Changing a nanobody against a bacterial DUF86 domain-containing protein

Target, the DUF86 domain-containing protein: MERIRQKIGRINEHLSIIRAIKDDCSRKFAVDPIYRGALLHYLYLLSDGCIVLAELVIKHKGLRLPQSYAESFDILGESKVLDEDFAYRFASIAGFRNFLAHDYEKIDQEVICGAIMNSLNDVDIFLQHIRKSMGLVG

Starting binder, a nanobody numbered sequentially along its chain: EVQLVESGGGLVQPGGSLTLSCAASGSTSGIDRMAWYRQAPGKKRELVAGISSGGSTRYMDSVKGRFTISRDNAKNSVYLQMNSLRAEDTAVYYCAAISIRIFAGLYWGQGTLVTVSS

This is the structural model for those sequences.
Amino acid sequence: MERIRQKIGRINEHLSIIRAIKDDCSRKFAVDPIYRGALLHYLYLLSDGCIVLAELVIKHKGLRLPQSYAESFDILGESKVLDEDFAYRFASIAGFRNFLAHDYEKIDQEVICGAIMNSLNDVDIFLQHIRKSMGLVG
Amino acid sequence: EVQLVESGGGLVQPGGSLTLSCAASGSTSGIDRMAWYRQAPGKKRELVAGISSGGSTRYMDSVKGRFTISRDNAKNSVYLQMNSLRAEDTAVYYCAAISIRIFAGLYWGQGTLVTVSS
């Protein structure tokens, strides 16, 4: 339980940093390597953090072991920790994390900058469902 | 940007069969999971079947054994073979594509109507 609380806190910290800089994305992403590096790094940490949190919840609830990072979210959907529809599409965060780690030169500014706003809200939804399922406050 | 075009819907008798098709175009290289959803009048949209780029499939319980999802990665297309159709399968069916290039991003088609009636 303590590790789950700490991971939720860390994900929220990364969300706050990304939200503080996201509005500059269209202007700075292509021309400011420090901005680009910071944004991509925190997106990586955010996505990796969600994967780790999913695995911690699976272990805590004694659910079946995933065979991939994406399957962790499928398991949470099957167990009703997450809504099944949400879990199925949110599982793409595992592929996104791997995309950032291995294919960062293929990152499209319009895709990243255009999609960030809605995708960050999905992390809030993910955390809300985890808190509810775990009986956690706040 | 990804565009999805469904086809193959129509009117069919109970016990009949239909094949739905969905072709993806545009920026398709990041698509990992594709899926079929459906929405009956007055009900929420629900996941019917999904398939990953590696071929791993999943189905809602009520369609297992009757529906088969398949995929042609070269054509960026996904198919839903629907057999032993029942009145409760009547719905608008939507193709969905899930991209690893969009943080938790999802694209929808316009939908195709399937009506199962005597």

Every structure and binding outcome here is a prediction from a modeled interface, not a measurement.

1. Q: What happens when the binder changes arginine 58 to valine, isoleucine 98 to glutamate and isoleucine 102 to methionine?
A: The variant ranks far worse than the starting design, which remains the incumbent, or best design so far. Binder Arg58 originally forms salt bridges with target Asp74 and Glu84, binder Ile98 rests against target Tyr88 and Arg89, and binder Ile102 only grazes the surface. The variant cannot be placed reliably on the target, and no single change can be blamed.

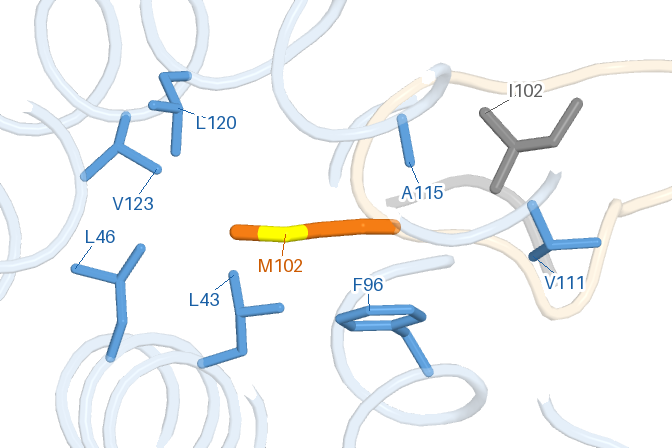
Isoleucine 102 to methionine near target Phe96, Val111 and Ala115, with the old side chain gray, the new one orange and target residues blue. Each close-up shows one of several predicted models, with close polar atoms joined by dashes; only those that persist from model to model count as bonds in the text.

2. Q: How does the binder fare with isoleucine 51 to alanine and phenylalanine 103 to arginine?
A: Computed binding goes down. Phe103, in the binder's CDR3 loop, sits in a largely hydrophobic target patch including Ile93, Phe96, Leu120 and Val123. Arginine keeps a backbone hydrogen bond to target Ser119 but gives up that packing. Backbone hydrogen bonds from binder position 51 to target Tyr88 and from binder Ala104 to target Arg89 also disappear.

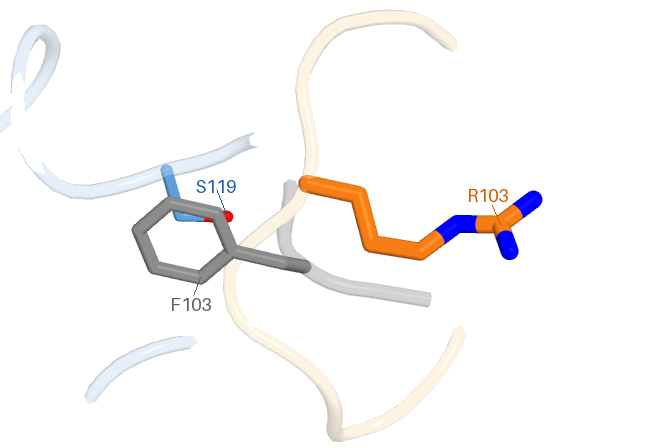
Phenylalanine 103 to arginine beside target Ser119, with the old binder laid onto the new pose.

3. Q: What follows from changing the binder's glycine 50 to serine and glycine 105 to alanine?
A: The pair is predicted to destabilize the complex greatly. Binder Gly50 lightly touches target Tyr88, and binder Gly105 brushes target Ser92. The variant has no dependable modeled arrangement. One of these sites may lack room for a side chain in this design or need glycine's flexibility, but the contacts do not settle it.

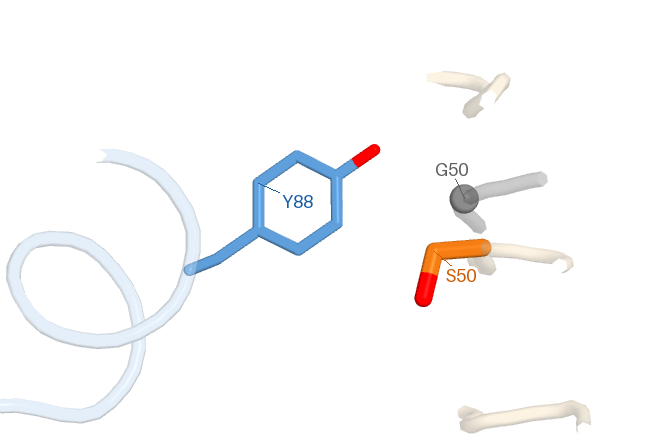
Glycine 50 to serine beside target Tyr88.

4. Q: What does the binder change phenylalanine 103 to arginine do alone?
A: It ranks far worse, and the binder's position on the target becomes uncertain. With the change isolated, the likely explanation is that the hydrophobic patch suits an aromatic ring and offers little compensation for burying a charge. The contacts do not explain why variant 2, which includes this change, suffers less.

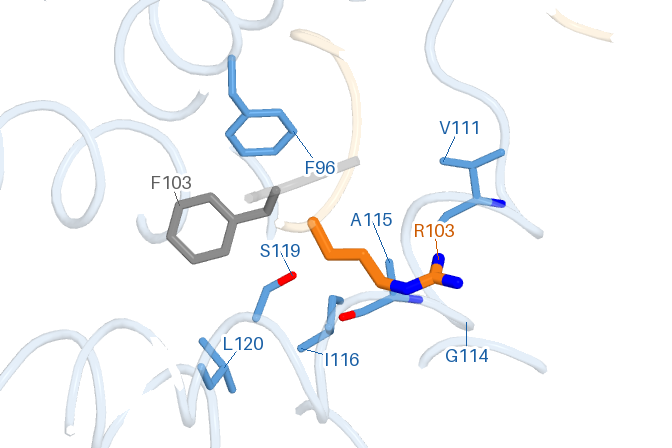
Phenylalanine 103 to arginine near target Phe96, Ile116, Ser119 and Leu120, with the variant laid onto the earlier pose.

5. Q: How do arginine 33 to tyrosine and isoleucine 51 to methionine affect the binder?
A: It is predicted to bind much worse, and no trustworthy complex emerges. In the incumbent's CDR1, Arg33 forms a salt bridge with target Asp74, lies against target Tyr88 and hydrogen-bonds to that residue's backbone. Binder Ile51 also bonds to Tyr88, through its own backbone. Tyrosine cannot supply the salt bridge, a plausible cost, though the two changes are not separated.

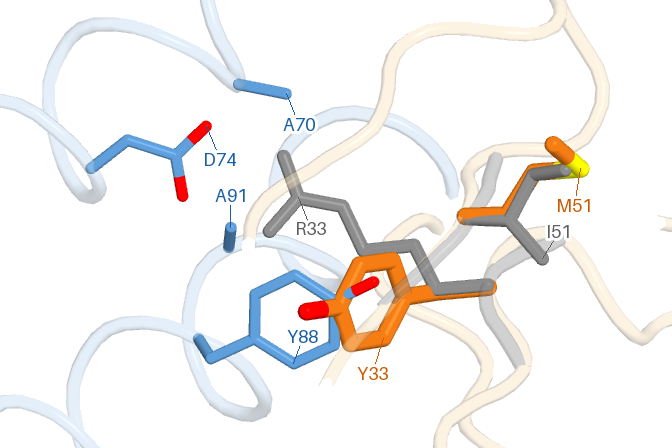
Arginine 33 to tyrosine and isoleucine 51 to methionine near target Asp74 and Tyr88, with the variant laid onto the earlier pose.

6. Q: What about arginine 58 to tyrosine with serine 99 to histidine in the binder?
A: The variant ranks about the same, so the incumbent stays. Binder Tyr58 offers a hydrogen bond to target Glu84 in place of arginine's salt bridges and its contact with target Tyr88. Binder His99 makes no lasting contact, while the backbone of binder Met34 gains a hydrogen bond to Tyr88. These new bonds may offset the losses.

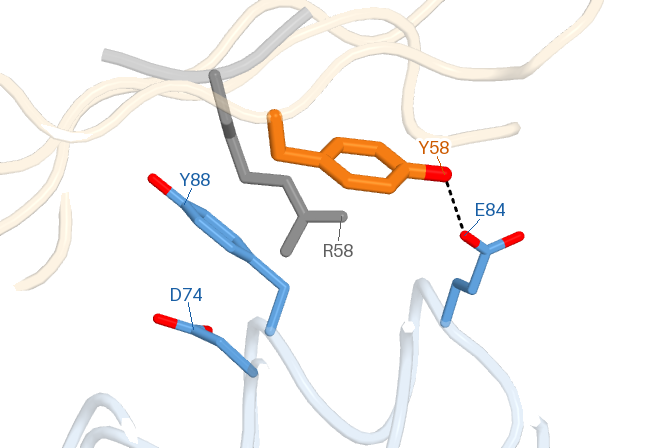
Arginine 58 to tyrosine with target Asp74, Glu84 and Tyr88.

7. Q: Where does the binder rank after isoleucine 98 to aspartate?
A: It ranks worse. Isoleucine lies against target Tyr88 and Arg89, whereas aspartate only skims target Ser92 and forms no salt bridge with Arg89. Binder Ala35 picks up contact with Tyr88, but binder Ile51 and Ala104 lose their backbone hydrogen bonds to the target. A short, charged side chain seems a poor filler for this space.

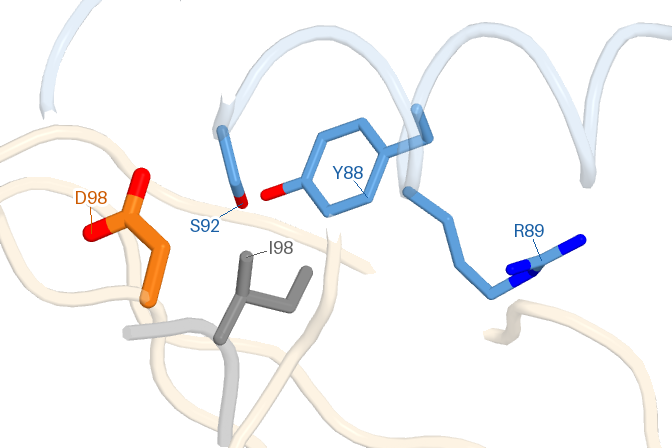
Isoleucine 98 to aspartate with target Tyr88, Arg89 and Ser92.

8. Q: What is the effect of changing the binder's arginine 101 to phenylalanine?
A: Computed binding goes up sharply, and this variant becomes the incumbent. Arginine only brushes target Phe96, Phe99, Lys106 and Val111, while the new ring settles against Phe96, Phe99 and Val111. Binder Ile100 also gains contact with target Phe96, and binder Phe103 adds contact with target Phe90 and a backbone hydrogen bond to target Ser92. A nonpolar ring probably matches this oily surface better than a charge, helping to seat the loop.

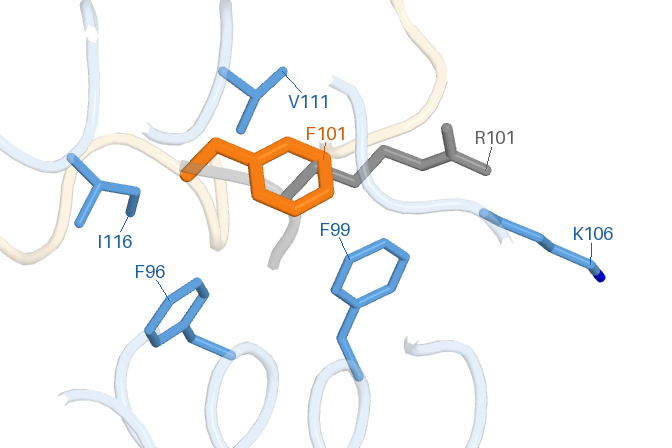
Arginine 101 to phenylalanine among target Phe96, Phe99, Lys106 and Val111.

9. Q: How does this binder respond to isoleucine 98 to leucine and serine 99 to methionine?
A: It is predicted to bind far worse. Binder Leu98 keeps contact with target Arg89 but loses target Tyr88, and binder Met99, like serine, hardly reaches target Ser92. Binder Ile100 loses target Phe96, while binder Phe103 loses target Asp122 and its bond to Ser92. A new backbone bond from binder Met34 to Tyr88 is apparently not enough. The spreading losses suggest that one or both changes shift CDR3.

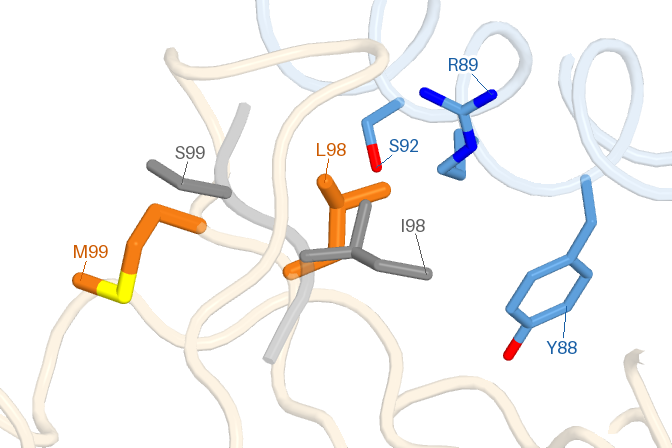
Isoleucine 98 to leucine and serine 99 to methionine with target Tyr88, Arg89 and Ser92.

10. Q: What comes of arginine 33 to serine and phenylalanine 103 to glutamine in the binder?
A: Computed binding drops steeply, leaving no reliable placement. Serine cannot reproduce arginine's salt bridge to target Asp74, and polar glutamine is probably a poor substitute for a ring among target Phe90, Ile93 and Phe96. Either loss could account for the result.

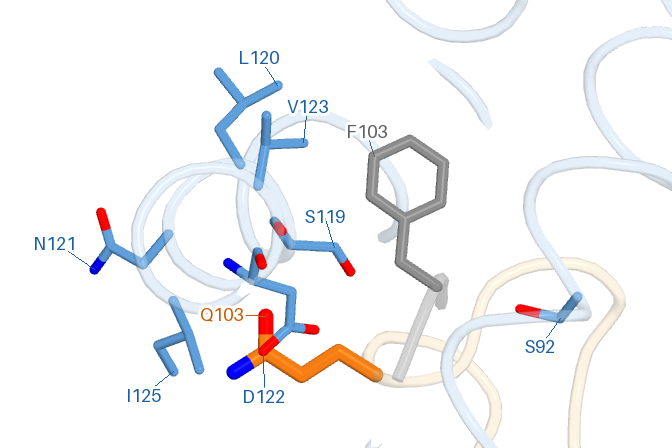
Phenylalanine 103 to glutamine near target Ser92, Ser119, Asp122 and Val123, with the variant laid onto the earlier pose.

11. Q: What if the binder takes isoleucine 100 to leucine, phenylalanine 103 to asparagine and glycine 105 to tyrosine?
A: The variant ranks far worse, and its contacts are too uncertain to read. In the incumbent, Ile100 lies over target Gly95, Phe96 and Phe99, and Gly105 just reaches target Arg89 and Asp122. Removing the binder's Phe103 ring is a likely cost, given variant 4, but altered branching at 100 or added bulk at 105 may contribute.

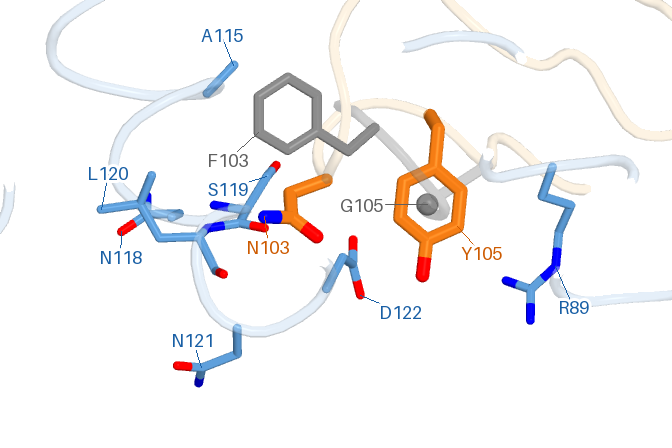
Phenylalanine 103 to asparagine and glycine 105 to tyrosine near target Arg89, Ser119 and Asp122, with the variant laid onto the earlier pose.

12. Q: How does the binder do with glycine 30 to serine, serine 56 to arginine and isoleucine 102 to arginine?
A: It is predicted to bind better, and all three changes carry forward. Arg56, in the binder's CDR2, forms a salt bridge with target Glu71, where serine makes no lasting contact. Binder Arg102 replaces glancing contacts with a backbone hydrogen bond to target Ser119. Binder Ser30 stays unengaged, and binder Arg58 loses its bridge to target Asp74. Either new interaction could underlie the gain.

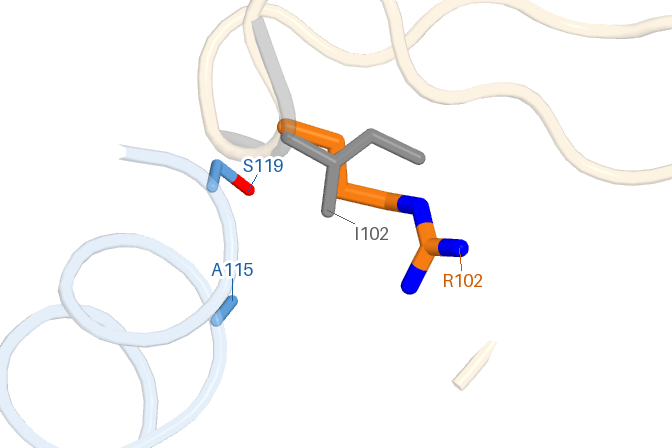
Isoleucine 102 to arginine beside target Ala115 and Ser119.

13. Q: What do glycine 105 to glutamate and leucine 106 to alanine do in the binder?
A: Together they are predicted to stabilize the complex, giving a new incumbent. Binder Glu105 rests against target Ser119 and Asp122 and makes a backbone hydrogen bond to Asp122, despite their like charges. Binder Ala106 gives up most of leucine's contact with target Arg89. In the binder's framework, Tyr37 now meets Arg89 but loses its hydrogen bond to target Asp85, while Lys44 and Arg45 gain salt bridges to target Asp83 and Asp85, respectively. The smaller residue at 106 may let the framework approach, but neither change is tested alone.

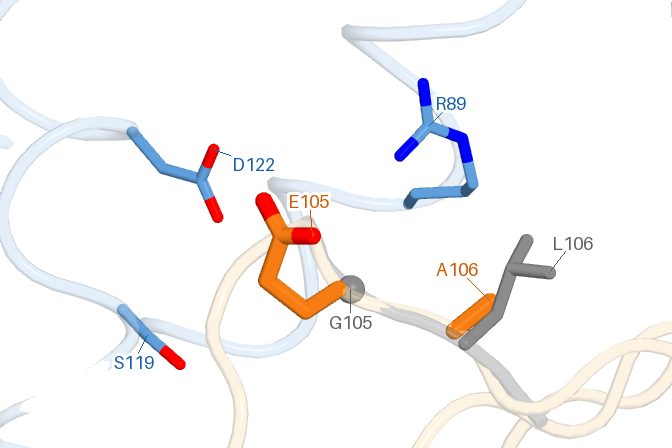
Glycine 105 to glutamate and leucine 106 to alanine with target Arg89, Ser119 and Asp122.

14. Q: What results from changing the binder's arginine 56 to histidine and serine 99 to histidine?
A: Computed binding goes down. Binder Arg56 no longer holds a steady contact in this incumbent, and histidine makes none either, while binder position 99 still just grazes target Ser92. Direct contacts therefore do not explain the result. The cost may be indirect: despite some gains elsewhere, binder Phe103 loses target Leu120, and binder Glu105 loses its backbone bond to target Asp122.

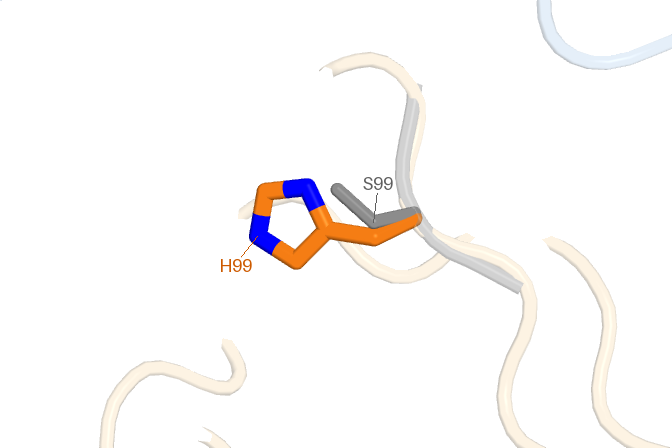
Serine 99 to histidine, with no target residue close enough to be drawn.

15. Q: How does the binder compare after glycine 54 to aspartate and phenylalanine 101 to leucine?
A: It ranks worse. Binder position 54 has no lasting target contact with either residue. Binder Leu101 still meets target Phe99 and Val111 but no longer target Phe96, and binder Phe103 and Glu105 suffer the same losses as in variant 14. Leucine probably covers less of this patch than a ring does, although the aspartate may share the blame.

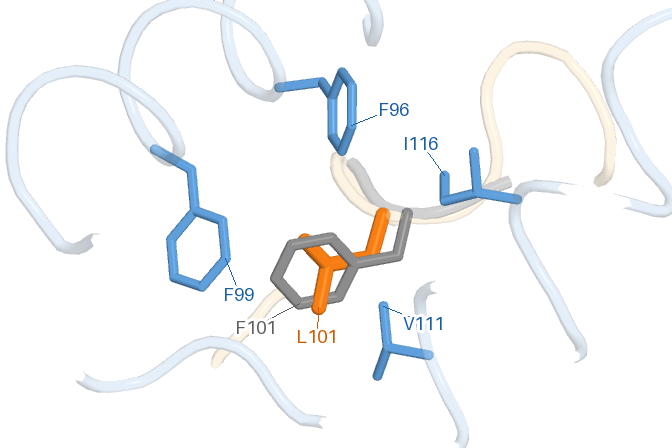
Phenylalanine 101 to leucine among target Phe96, Phe99, Val111 and Ile116.

16. Q: What happens with arginine 102 to glutamate in the binder?
A: The charge reversal is predicted to destabilize the complex. The backbone hydrogen bond to target Ser119 survives, and binder Met34 and Tyr37 gain hydrogen bonds. However, binder Tyr37, Lys44 and Phe103 lose contact with target Arg89, Asp83 and Leu120, respectively. Another negative charge near target Asp122 and binder Glu105 may be unfavorable, though no direct contact shows this.

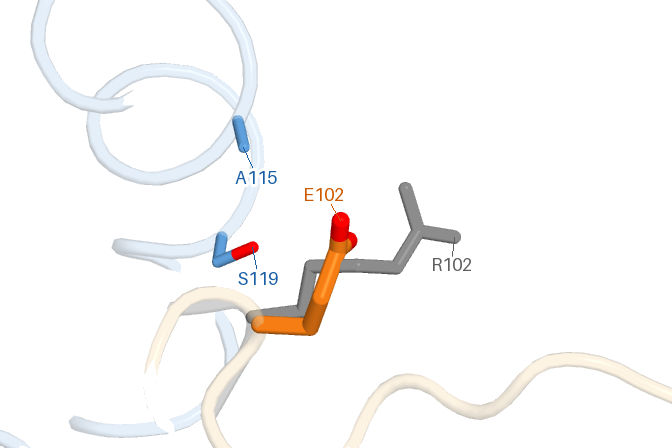
Arginine 102 to glutamate beside target Ala115 and Ser119.

17. Q: Where do isoleucine 98 to glutamine and glutamate 105 to glutamine leave the binder?
A: Computed binding is essentially unchanged, and the incumbent stays. Binder Gln98 keeps contact with target Arg89 and trades target Tyr88 for Ser92. Binder Gln105 touches and hydrogen-bonds to target Asp122 without the charge repulsion, but loses target Ser119. Both changes may be neutral, or their effects may cancel.

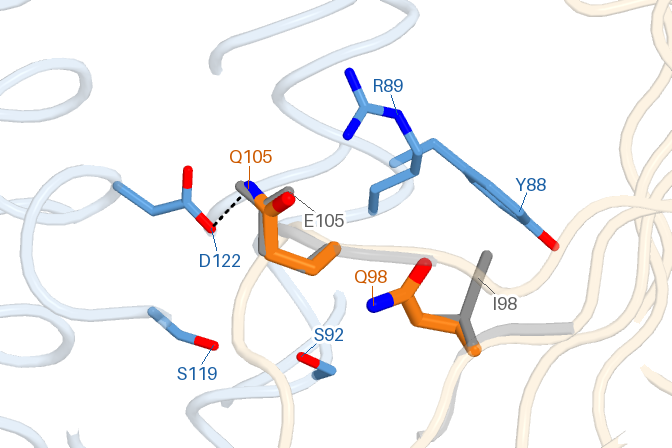
Glutamate 105 to glutamine and isoleucine 98 to glutamine with target Tyr88, Arg89, Ser92, Ser119 and Asp122.

18. Q: How does the binder fare with arginine 56 to asparagine and isoleucine 98 to methionine?
A: It ranks about level with the incumbent, and neither change is kept. Binder Met98 preserves contact with target Tyr88 and Arg89, suggesting that a flexible nonpolar chain can stand in for isoleucine. Neither residue at binder position 56 engages the target steadily. Binder Phe103 loses its backbone bond to target Ser92 with no clear net cost.

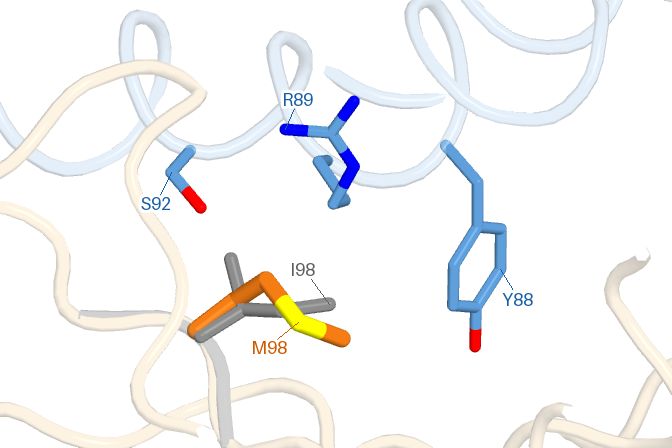
Isoleucine 98 to methionine with target Tyr88, Arg89 and Ser92.

The best design overall is variant 13, which ranks far better than the start and has a confidently modeled interface. It carries glycine 30 to serine, serine 56 to arginine, arginine 101 to phenylalanine, isoleucine 102 to arginine, glycine 105 to glutamate and leucine 106 to alanine.

Final binder: EVQLVESGGGLVQPGGSLTLSCAASGSTSSIDRMAWYRQAPGKKRELVAGISSGGRTRYMDSVKGRFTISRDNAKNSVYLQMNSLRAEDTAVYYCAAISIFRFAEAYWGQGTLVTVSS

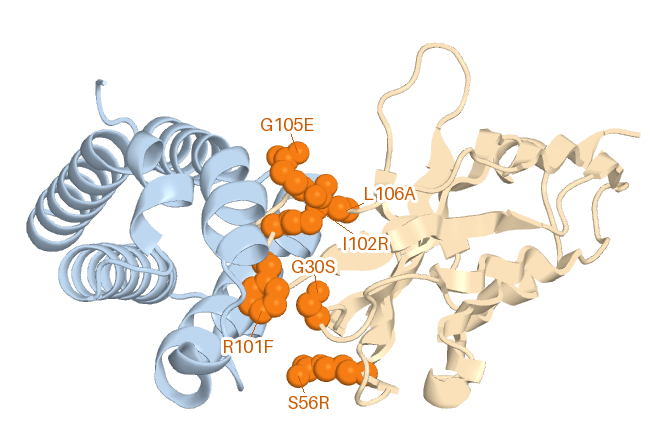
The whole final complex, with the target pale blue, the binder pale orange and side chains that differ from the start as orange spheres.

Against this target, the predictions favor aromatic rings at binder positions 101 and 103. Phe101 covers target Phe96, Phe99 and Val111, with binder Ile100 alongside, and Phe103 sits among target Phe90, Ile93, Phe96, Leu120 and Val123. The binder's backbone from 102 to 105 adds hydrogen bonds, and arginine is preferred to glutamate at 102.

Around target Tyr88, the favored design combines packing from binder Leu47 and Ile98 with a backbone bond from binder Ile51. Methionine and glutamine appear tolerable at 98 in the combinations tried. Positive binder side chains meet the nearby target acids: Arg33 and the more replaceable Arg58 reach Asp74, Arg58 also reaches Glu84, and Lys44 and Arg45 pair with Asp83 and Asp85 once binder Glu105 and Ala106 are present.

In the binder, the predictions argue against arginine at 101 or 103 and aspartate at 98. Less directly, since these come with other changes, they also discourage polar amides at 103 and replacing Arg33.